The binding site on ribosomal RNA large subunit methyltransferase H from Burkholderia ambifaria poses a mixed chemical problem. Its helices present aromatic and aliphatic side chains interspersed with charged groups that need water or a polar partner, while the adjoining loops and strand expose backbone that can hydrogen-bond.

Target sequence: MKLFILAVGHKMPGWIASGFDEYTKRMPPELRIELREIKPELRSGGRSADSVMAAERQKIEAALPKGARIVALDERGRDWTTMQLAQALPGWQQDGRDVAFVIGGADGLDPELKARADVLLRISSMTLPHGMVRVLLAEQLYRAWSITQNHPYHRA

Starting nanobody (VHH): EVQLLESGGGEVQPGGSLRLSCAASGFTLGNDLYSWYRQAPGKQREWVSTIMHFDPAIYAESVKGRFTISRDNAKNTLYLQMSSLRAEDTAVYYCAKLDLGDGLSFGNLKFYWGQGTLVTVKP

The two are predicted to dock like this:
Amino acid sequence: MKLFILAVGHKMPGWIASGFDEYTKRMPPELRIELREIKPELRSGGRSADSVMAAERQKIEAALPKGARIVALDERGRDWTTMQLAQALPGWQQDGRDVAFVIGGADGLDPELKARADVLLRISSMTLPHGMVRVLLAEQLYRAWSITQNHPYHRA
Amino acid sequence: EVQLLESGGGEVQPGGSLRLSCAASGFTLGNDLYSWYRQAPGKQREWVSTIMHFDPAIYAESVKGRFTISRDNAKNTLYLQMSSLRAEDTAVYYCAKLDLGDGLSFGNLKFYWGQGTLVTVKP
């Protein structure tokens, strides 16, 4: 099983990438994380949010690993704790499907993509800078793994 | 009880410097995210900077290269060193702790906020 993060966002400041890498480099070989950045669609020319989201969906779908479990991040998703994520990891590993976490652009994720998702996890972007979401997700995956290993990191 | 207390705000001339402090009590600085936010009168609260357990710190574009966030675990204190201050930096500055123990459930993010410290950059 391989973990993928498909995130809409390009040319992020270098220190966001460094923060992301600090957590992903600590992941065990069996839970390696690959980032796939999706170039945002422009709102120029009076384009609707729906049009932008649909175009971003097409790019996301092209980048998805075949047969992957889709975990979409959305404001209307389910609330999960780090413990629930940690409890899901062994079952996902046993299933053997790759897992792709999908983070939308400024307008969110297209409804067709959300309907395809195996899990819709709640996220609010109102208090977090957009590039921070991928950093927080990487930290949460590392923390979830540390729980499964009883590693001191999760207890701090 | 988790508490955050900001200090070090005040009046400064354009181009000047200030160092803000955020004393934590009721917990020890750990693996959560620690941040500075600011709110100008009549504006929404905006993110300024975050320091994580592992380096590096991250910054809003409007303050990058001028502000430095740091932490001193022995003093249980978070800092924001501000330099090259501009009139648009005038705001109440808040220290914040984001409790990552709540996981991916970001819809009800558990933030602990300080009371704020006022920074005024004279025109």

All structures and effects are computed rather than measured, each effect reflecting a model's assessment of the predicted interface. Numbering is sequential along each chain and follows no antibody scheme.

Initially, the binder's CDR2 lies against target Trp15, Tyr23 and Tyr153, while CDR3 reaches target Thr82, Arg122 and Leu136. Each candidate introduces binder substitutions into the incumbent, the best design so far, and they are carried forward only where stated.

Phe54Ile/Asp55Arg/Ile58Trp/Phe111His gives a slight predicted loss. In the incumbent's CDR2, Phe54 rests among target Glu22, Tyr23, Arg26, Tyr142 and Tyr153, and Ile58 meets target Trp15 and Met132; the other two positions make only marginal contact. Reshaping this packing may be costly, but the candidate cannot be placed reliably.

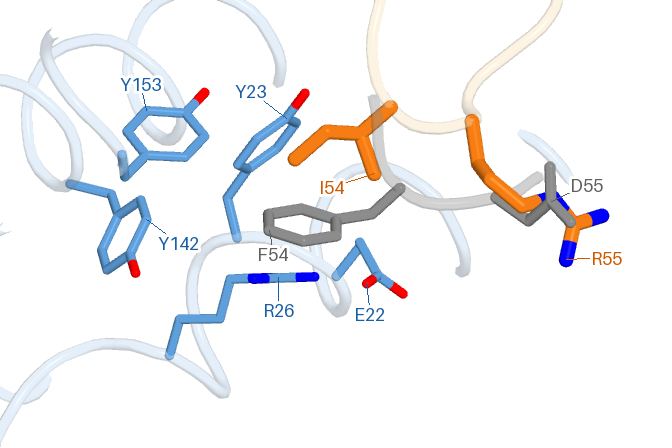
Phe54Ile/Asp55Arg near target Glu22, Tyr23 and Arg26, with old side chains gray, new ones orange and target residues blue. The close-ups each come from a single predicted structure, whose polar contacts are dashed; the text follows the consensus of the predictions, so the two can differ.

Asn31Trp/Thr50Val/Gly103Gln/Ser105Phe ranks worse. The side chains of binder Asn31 and Ser105 originally hydrogen-bond to the target's Tyr153 backbone and Asp79, respectively. Large rings plausibly disrupt these polar contacts, although the new binding geometry is uncertain.

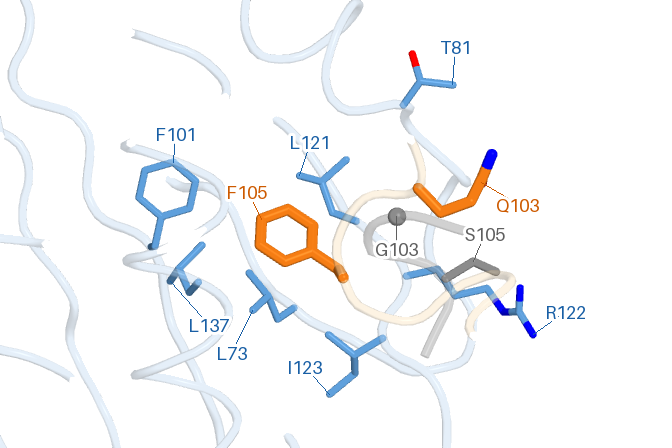
Ser105Phe/Gly103Gln near target Leu121, Arg122 and Ile123, with the old binder superimposed on the new pose.

Phe54Leu alone is predicted to be deleterious. Leucine keeps the hydrophobic character but lacks the flat ring that lies among the target's tyrosines. That ring appears useful in the starting design, though no dependable pose shows what leucine does instead.

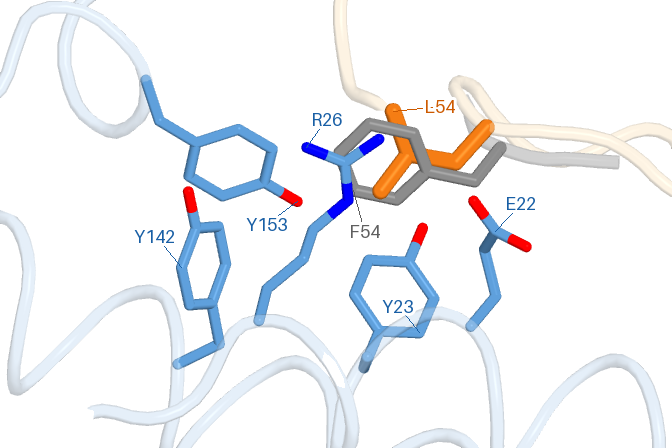
Phe54Leu beside target Tyr23, Arg26, Tyr142 and Tyr153.

With His53Phe/Phe54Leu, the modelled interaction gets weaker. Binder His53 lies against target Tyr153 in the incumbent, and a nonpolar ring there fails to compensate for the change next door. The resulting contacts are unresolved.

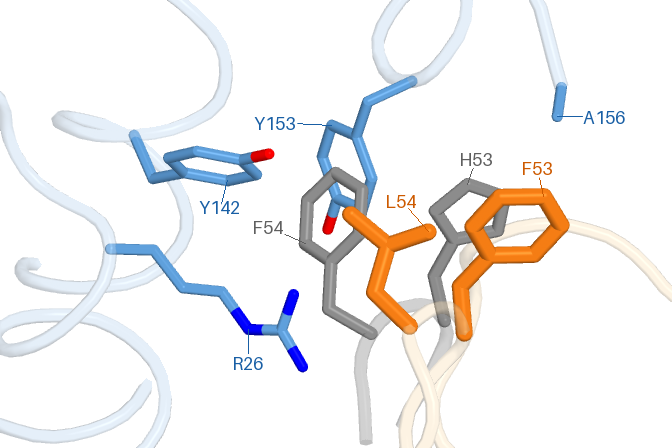
His53Phe/Phe54Leu near target Arg26, Tyr142 and Tyr153, with the old binder overlaid on the new pose.

Asp32Gln/His53Phe/Ala57Thr/Phe106Leu is predicted to be neutral. The pose shifts: in CDR3, Leu106 retains target Ile123 and Leu136, adds Leu137, and pairs its backbone with target Ser124 instead of Arg122. The ring at binder position 53 moves from target Tyr153 to Glu22 and Tyr23, while binder Asn31 loses target Tyr153 and Ala156. These changes may cancel.

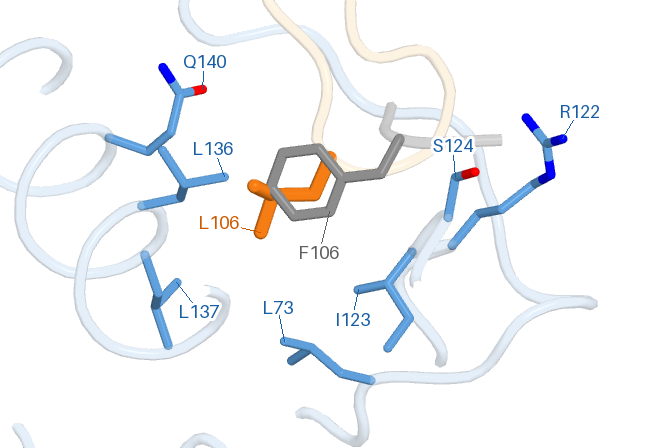
Phe106Leu among target Ile123, Ser124, Leu136 and Leu137.

Leu104Ile/Phe106Val produces a predicted loss. The original CDR3 residues cover a largely hydrophobic target patch including Leu85, Leu121, Ile123 and Leu136. Both replacements branch close to the backbone, which could constrain the loop, but no trustworthy pose confirms this.

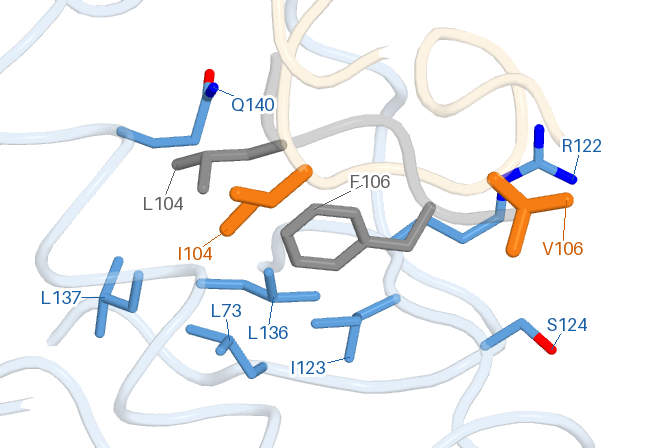
Leu104Ile/Phe106Val near target Ile123, Leu136 and Leu137.

Tyr59Val/Gly103Gln/Ser105Glu/Gly107Gln ranks worse, and its placement is uncertain. Glutamate replaces a serine bonded to target Asp79 and could repel that carboxylate. Removing two CDR3 glycines may also restrict the loop's path past target Thr82 and Arg122.

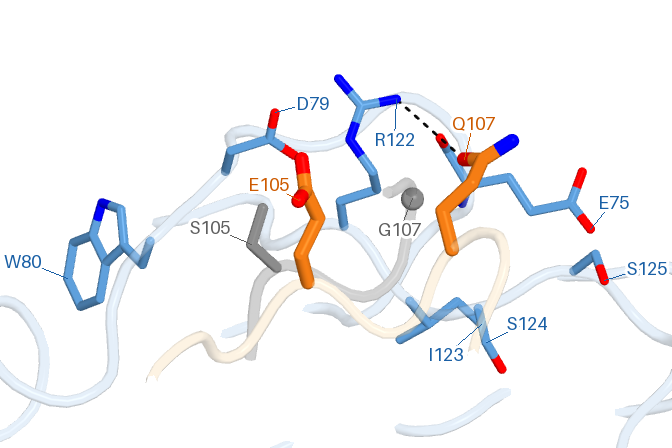
Gly107Gln/Ser105Glu near target Asp79, Trp80 and Arg122.

Thr50Leu/Phe106Met leaves the modelled interaction essentially unchanged. Binder Leu50 gains contact with target Met132. Binder Met106 keeps target Leu136 and reaches Leu73, Leu137 and Gln140, but gives up Ile123 and the backbone bond to Arg122, possibly offsetting the added packing.

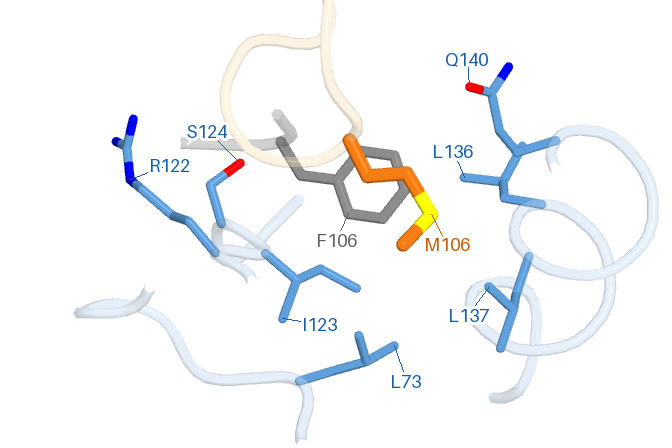
Phe106Met among target Leu73, Leu136, Leu137 and Gln140.

Phe106Leu/Lys110Arg is predicted to be beneficial and becomes the incumbent. Binder Leu106 keeps target Ile123 and Leu136, adds Gln140, and switches its backbone bond from Arg122 to Ser124. Binder Asp102 gains backbone bonds to target Thr82 and Met83, suggesting a better-seated CDR3. Position 110 makes no persistent contact either way, but leucine cannot take sole credit, having also appeared in a neutral combination.

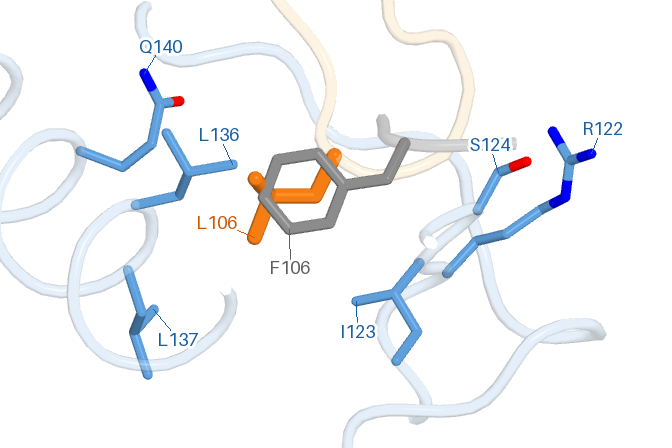
Phe106Leu beside target Ile123, Ser124, Leu136 and Gln140.

Pro56Val yields a predicted gain and is retained. In CDR2, proline touches target Ser18 and Glu22, whereas valine touches only Glu22, and binder Phe54 loses target Tyr142. The contacts do not explain the gain; release of proline's backbone constraint is one possibility.

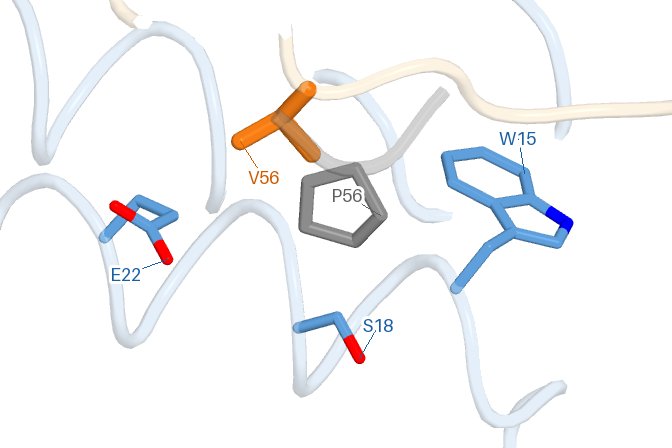
Pro56Val near target Trp15, Ser18 and Glu22.

With Leu98Met/Asp102Lys/Leu104Ser/Gly107Glu, the modelled interaction gets weaker. Binder position 98 loses target Leu136, and position 104 loses target Gln140. Binder Lys102 lacks the earlier backbone bonds to target Thr82 and Met83. Binder Glu107 exchanges backbone bonding to target Arg122 for a salt bridge, while approaching the like-charged target Asp79. The ion pair apparently cannot repay these costs.

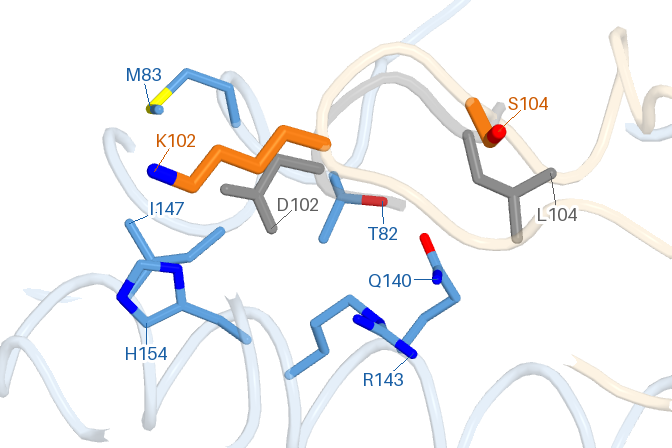
Asp102Lys/Leu104Ser near target Thr82, Met83, Gln140 and His154.

His53Phe/Ile58Leu/Asp102Ala/Phe111Leu ranks about level with the incumbent. Binder Leu58 extends from target Trp15 to Ile16 and Met132, and binder Leu111 settles against target Thr127. In a possible trade-off, binder Phe53 loses target Tyr23, and binder Ala102 forfeits hydrogen bonds to target Thr82 and His154.

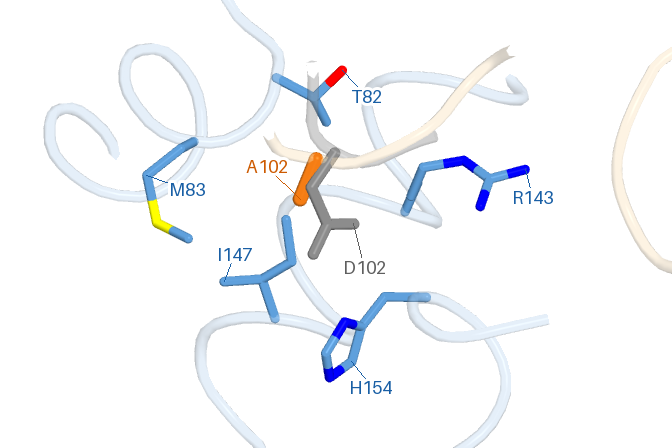
Asp102Ala beside target Thr82, Met83, Ile147 and His154.

Leu33Ile/Phe54Leu/Ala57Thr/Leu104Gly brings a slight predicted gain, and all four substitutions are kept. Binder Gly104 loses target Gln140 but preserves backbone bonding to Thr82. Binder Leu54 holds target Tyr23 and Arg26 and adds Tyr153, while binder His53 gains hydrogen bonds to target Tyr23 and Arg143. Positions 33 and 57 make little or no contact. Because Phe54Leu alone ranks worse in the starting design, its effect either depends on context or is outweighed here.

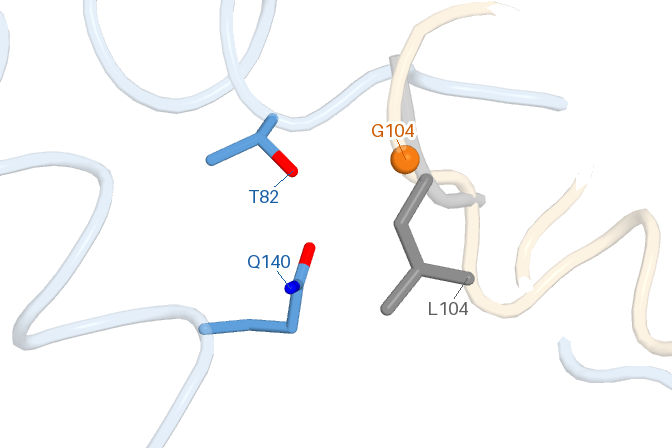
Leu104Gly beside target Thr82 and Gln140.

Met52Lys/Val56Met/Gly107Leu/Leu109Val causes a large predicted loss, with no reliable binding mode. In the incumbent, Met52 nestles against target Tyr23, Val135, Leu136 and Glu139, a mostly nonpolar setting that may not suit lysine. Leucine at binder position 107 could also obstruct glycine's backbone pairing with target Arg122. Neither effect is isolated.

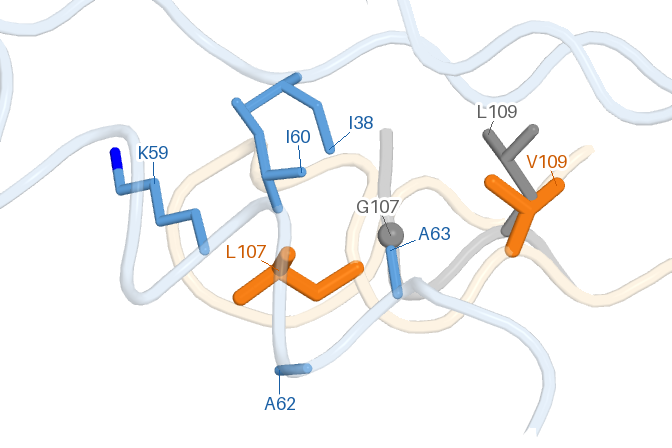
Gly107Leu/Leu109Val near target Ile38, Lys59 and Ile60, with the old binder superimposed on the new pose.

Gly104Gln is predicted to be neutral. Glutamine preserves the backbone bonds to target Thr82 and adds no contact of its own, suggesting that this position now works mainly through its main chain.

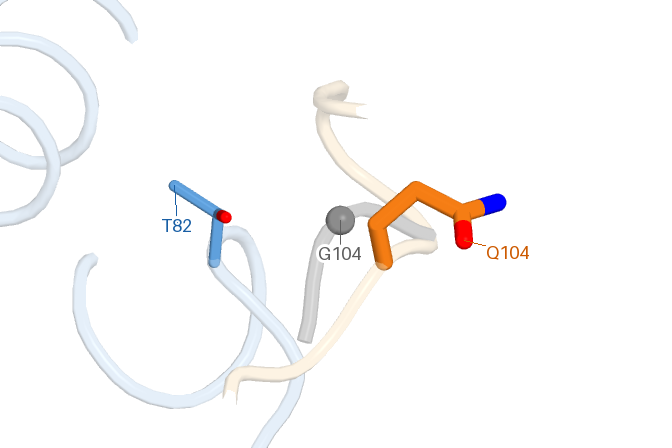
Gly104Gln beside target Thr82.

Tyr34Leu/His53Phe/Asp99Ser/Phe111Leu is predicted to be deleterious. Binder Phe53 keeps histidine's packing but cannot reproduce its side-chain hydrogen bonds to target Glu139 and Arg143, a plausible cost in this incumbent. Binder position 111 moves from target Thr127 to Met126, and framework residues Tyr37 and Trp47 lose contacts. Positions 34 and 99 remain without stable partners.

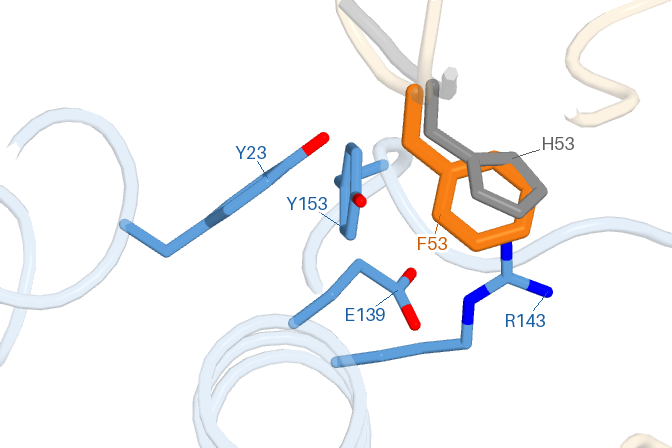
His53Phe among target Tyr23, Glu139, Arg143 and Tyr153.

Asn31Trp/Leu54Phe/Val56Leu/Leu106Tyr ranks worse. Binder Trp31 still touches only target Ala156, binder Phe54 adds target Glu22 and Tyr142, and binder Tyr106 adds hydrogen bonds to the target backbone at Leu136 and Leu137. However, binder Leu56 leaves target Glu22 and Tyr23 for Gly19, and framework Trp47 loses target Trp15 and Met132. The extra bulk may disturb the wider fit.

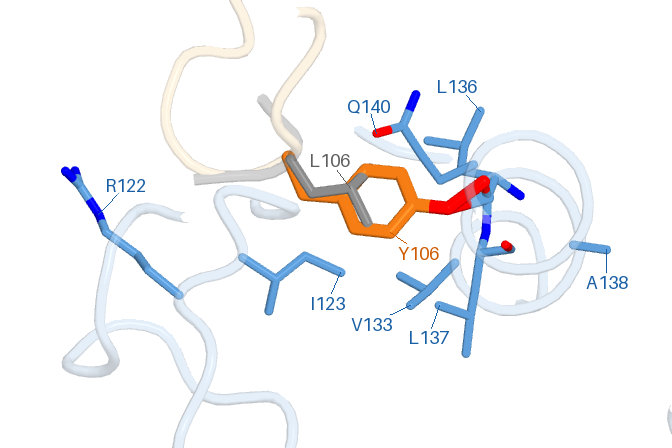
Leu106Tyr among target Ile123, Leu136, Leu137 and Gln140.

Asp32Gln/Phe111Leu makes no appreciable predicted difference. Position 32 in CDR1 remains disengaged, and binder position 111 exchanges target Thr127 for Met126. New CDR3 hydrogen bonds to target Ser124 may balance the lost bond between binder Ser105 and target Asp79.

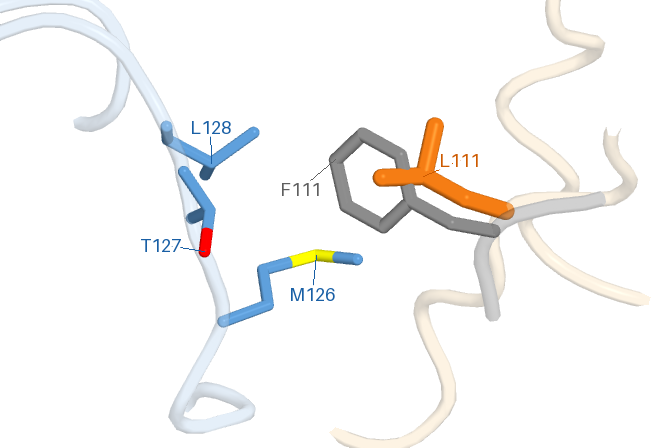
Phe111Leu near target Met126, Thr127 and Leu128.

The best design overall carries Leu33Ile/Phe54Leu/Pro56Val/Ala57Thr/Leu104Gly/Phe106Leu/Lys110Arg. It ranks far better than the start, with moderate confidence in its predicted interface.

Final sequence: EVQLLESGGGEVQPGGSLRLSCAASGFTLGNDIYSWYRQAPGKQREWVSTIMHLDVTIYAESVKGRFTISRDNAKNTLYLQMSSLRAEDTAVYYCAKLDLGDGGSLGNLRFYWGQGTLVTVKP

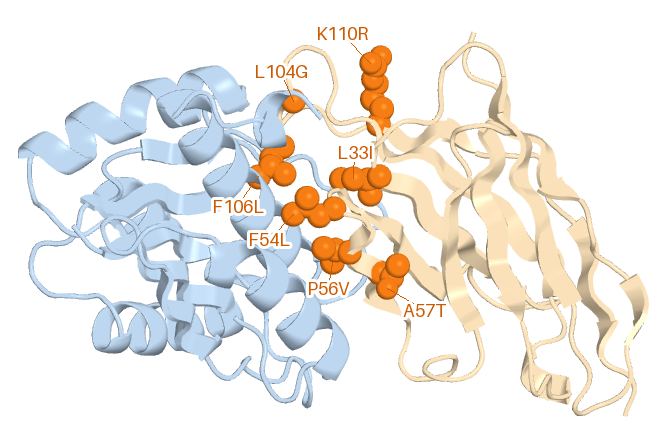
The final complex, with the target pale blue, the binder pale orange and side chains that differ from the start as orange spheres.

The predictions favor a CDR3 whose backbone, from position 103 to 107, pairs with target Thr82, Arg122 and Ser124. The preferred loop keeps glycine at 103 and 107 and serine at 105, and accepts glycine or glutamine at 104. It places leucine at 106 against target Ile123, Leu136 and Leu137.

In CDR2, they favor hydrophobic Met52, a hydrogen-bonding His53 beside target Glu139 and Arg143, and medium-sized aliphatic residues at 54, 56 and 58, although the choice at 54 may depend on context. Framework Tyr37 and Trp47 complete the modelled interface. Only Pro56Val is isolated as a predicted gain; most other preferences are inferred from combinations.

The predictions argue against acidic residues near target Asp79, lysine at binder position 52, bulky replacements for binder Gly107, and larger side chains that win local contacts at the expense of the surrounding fit.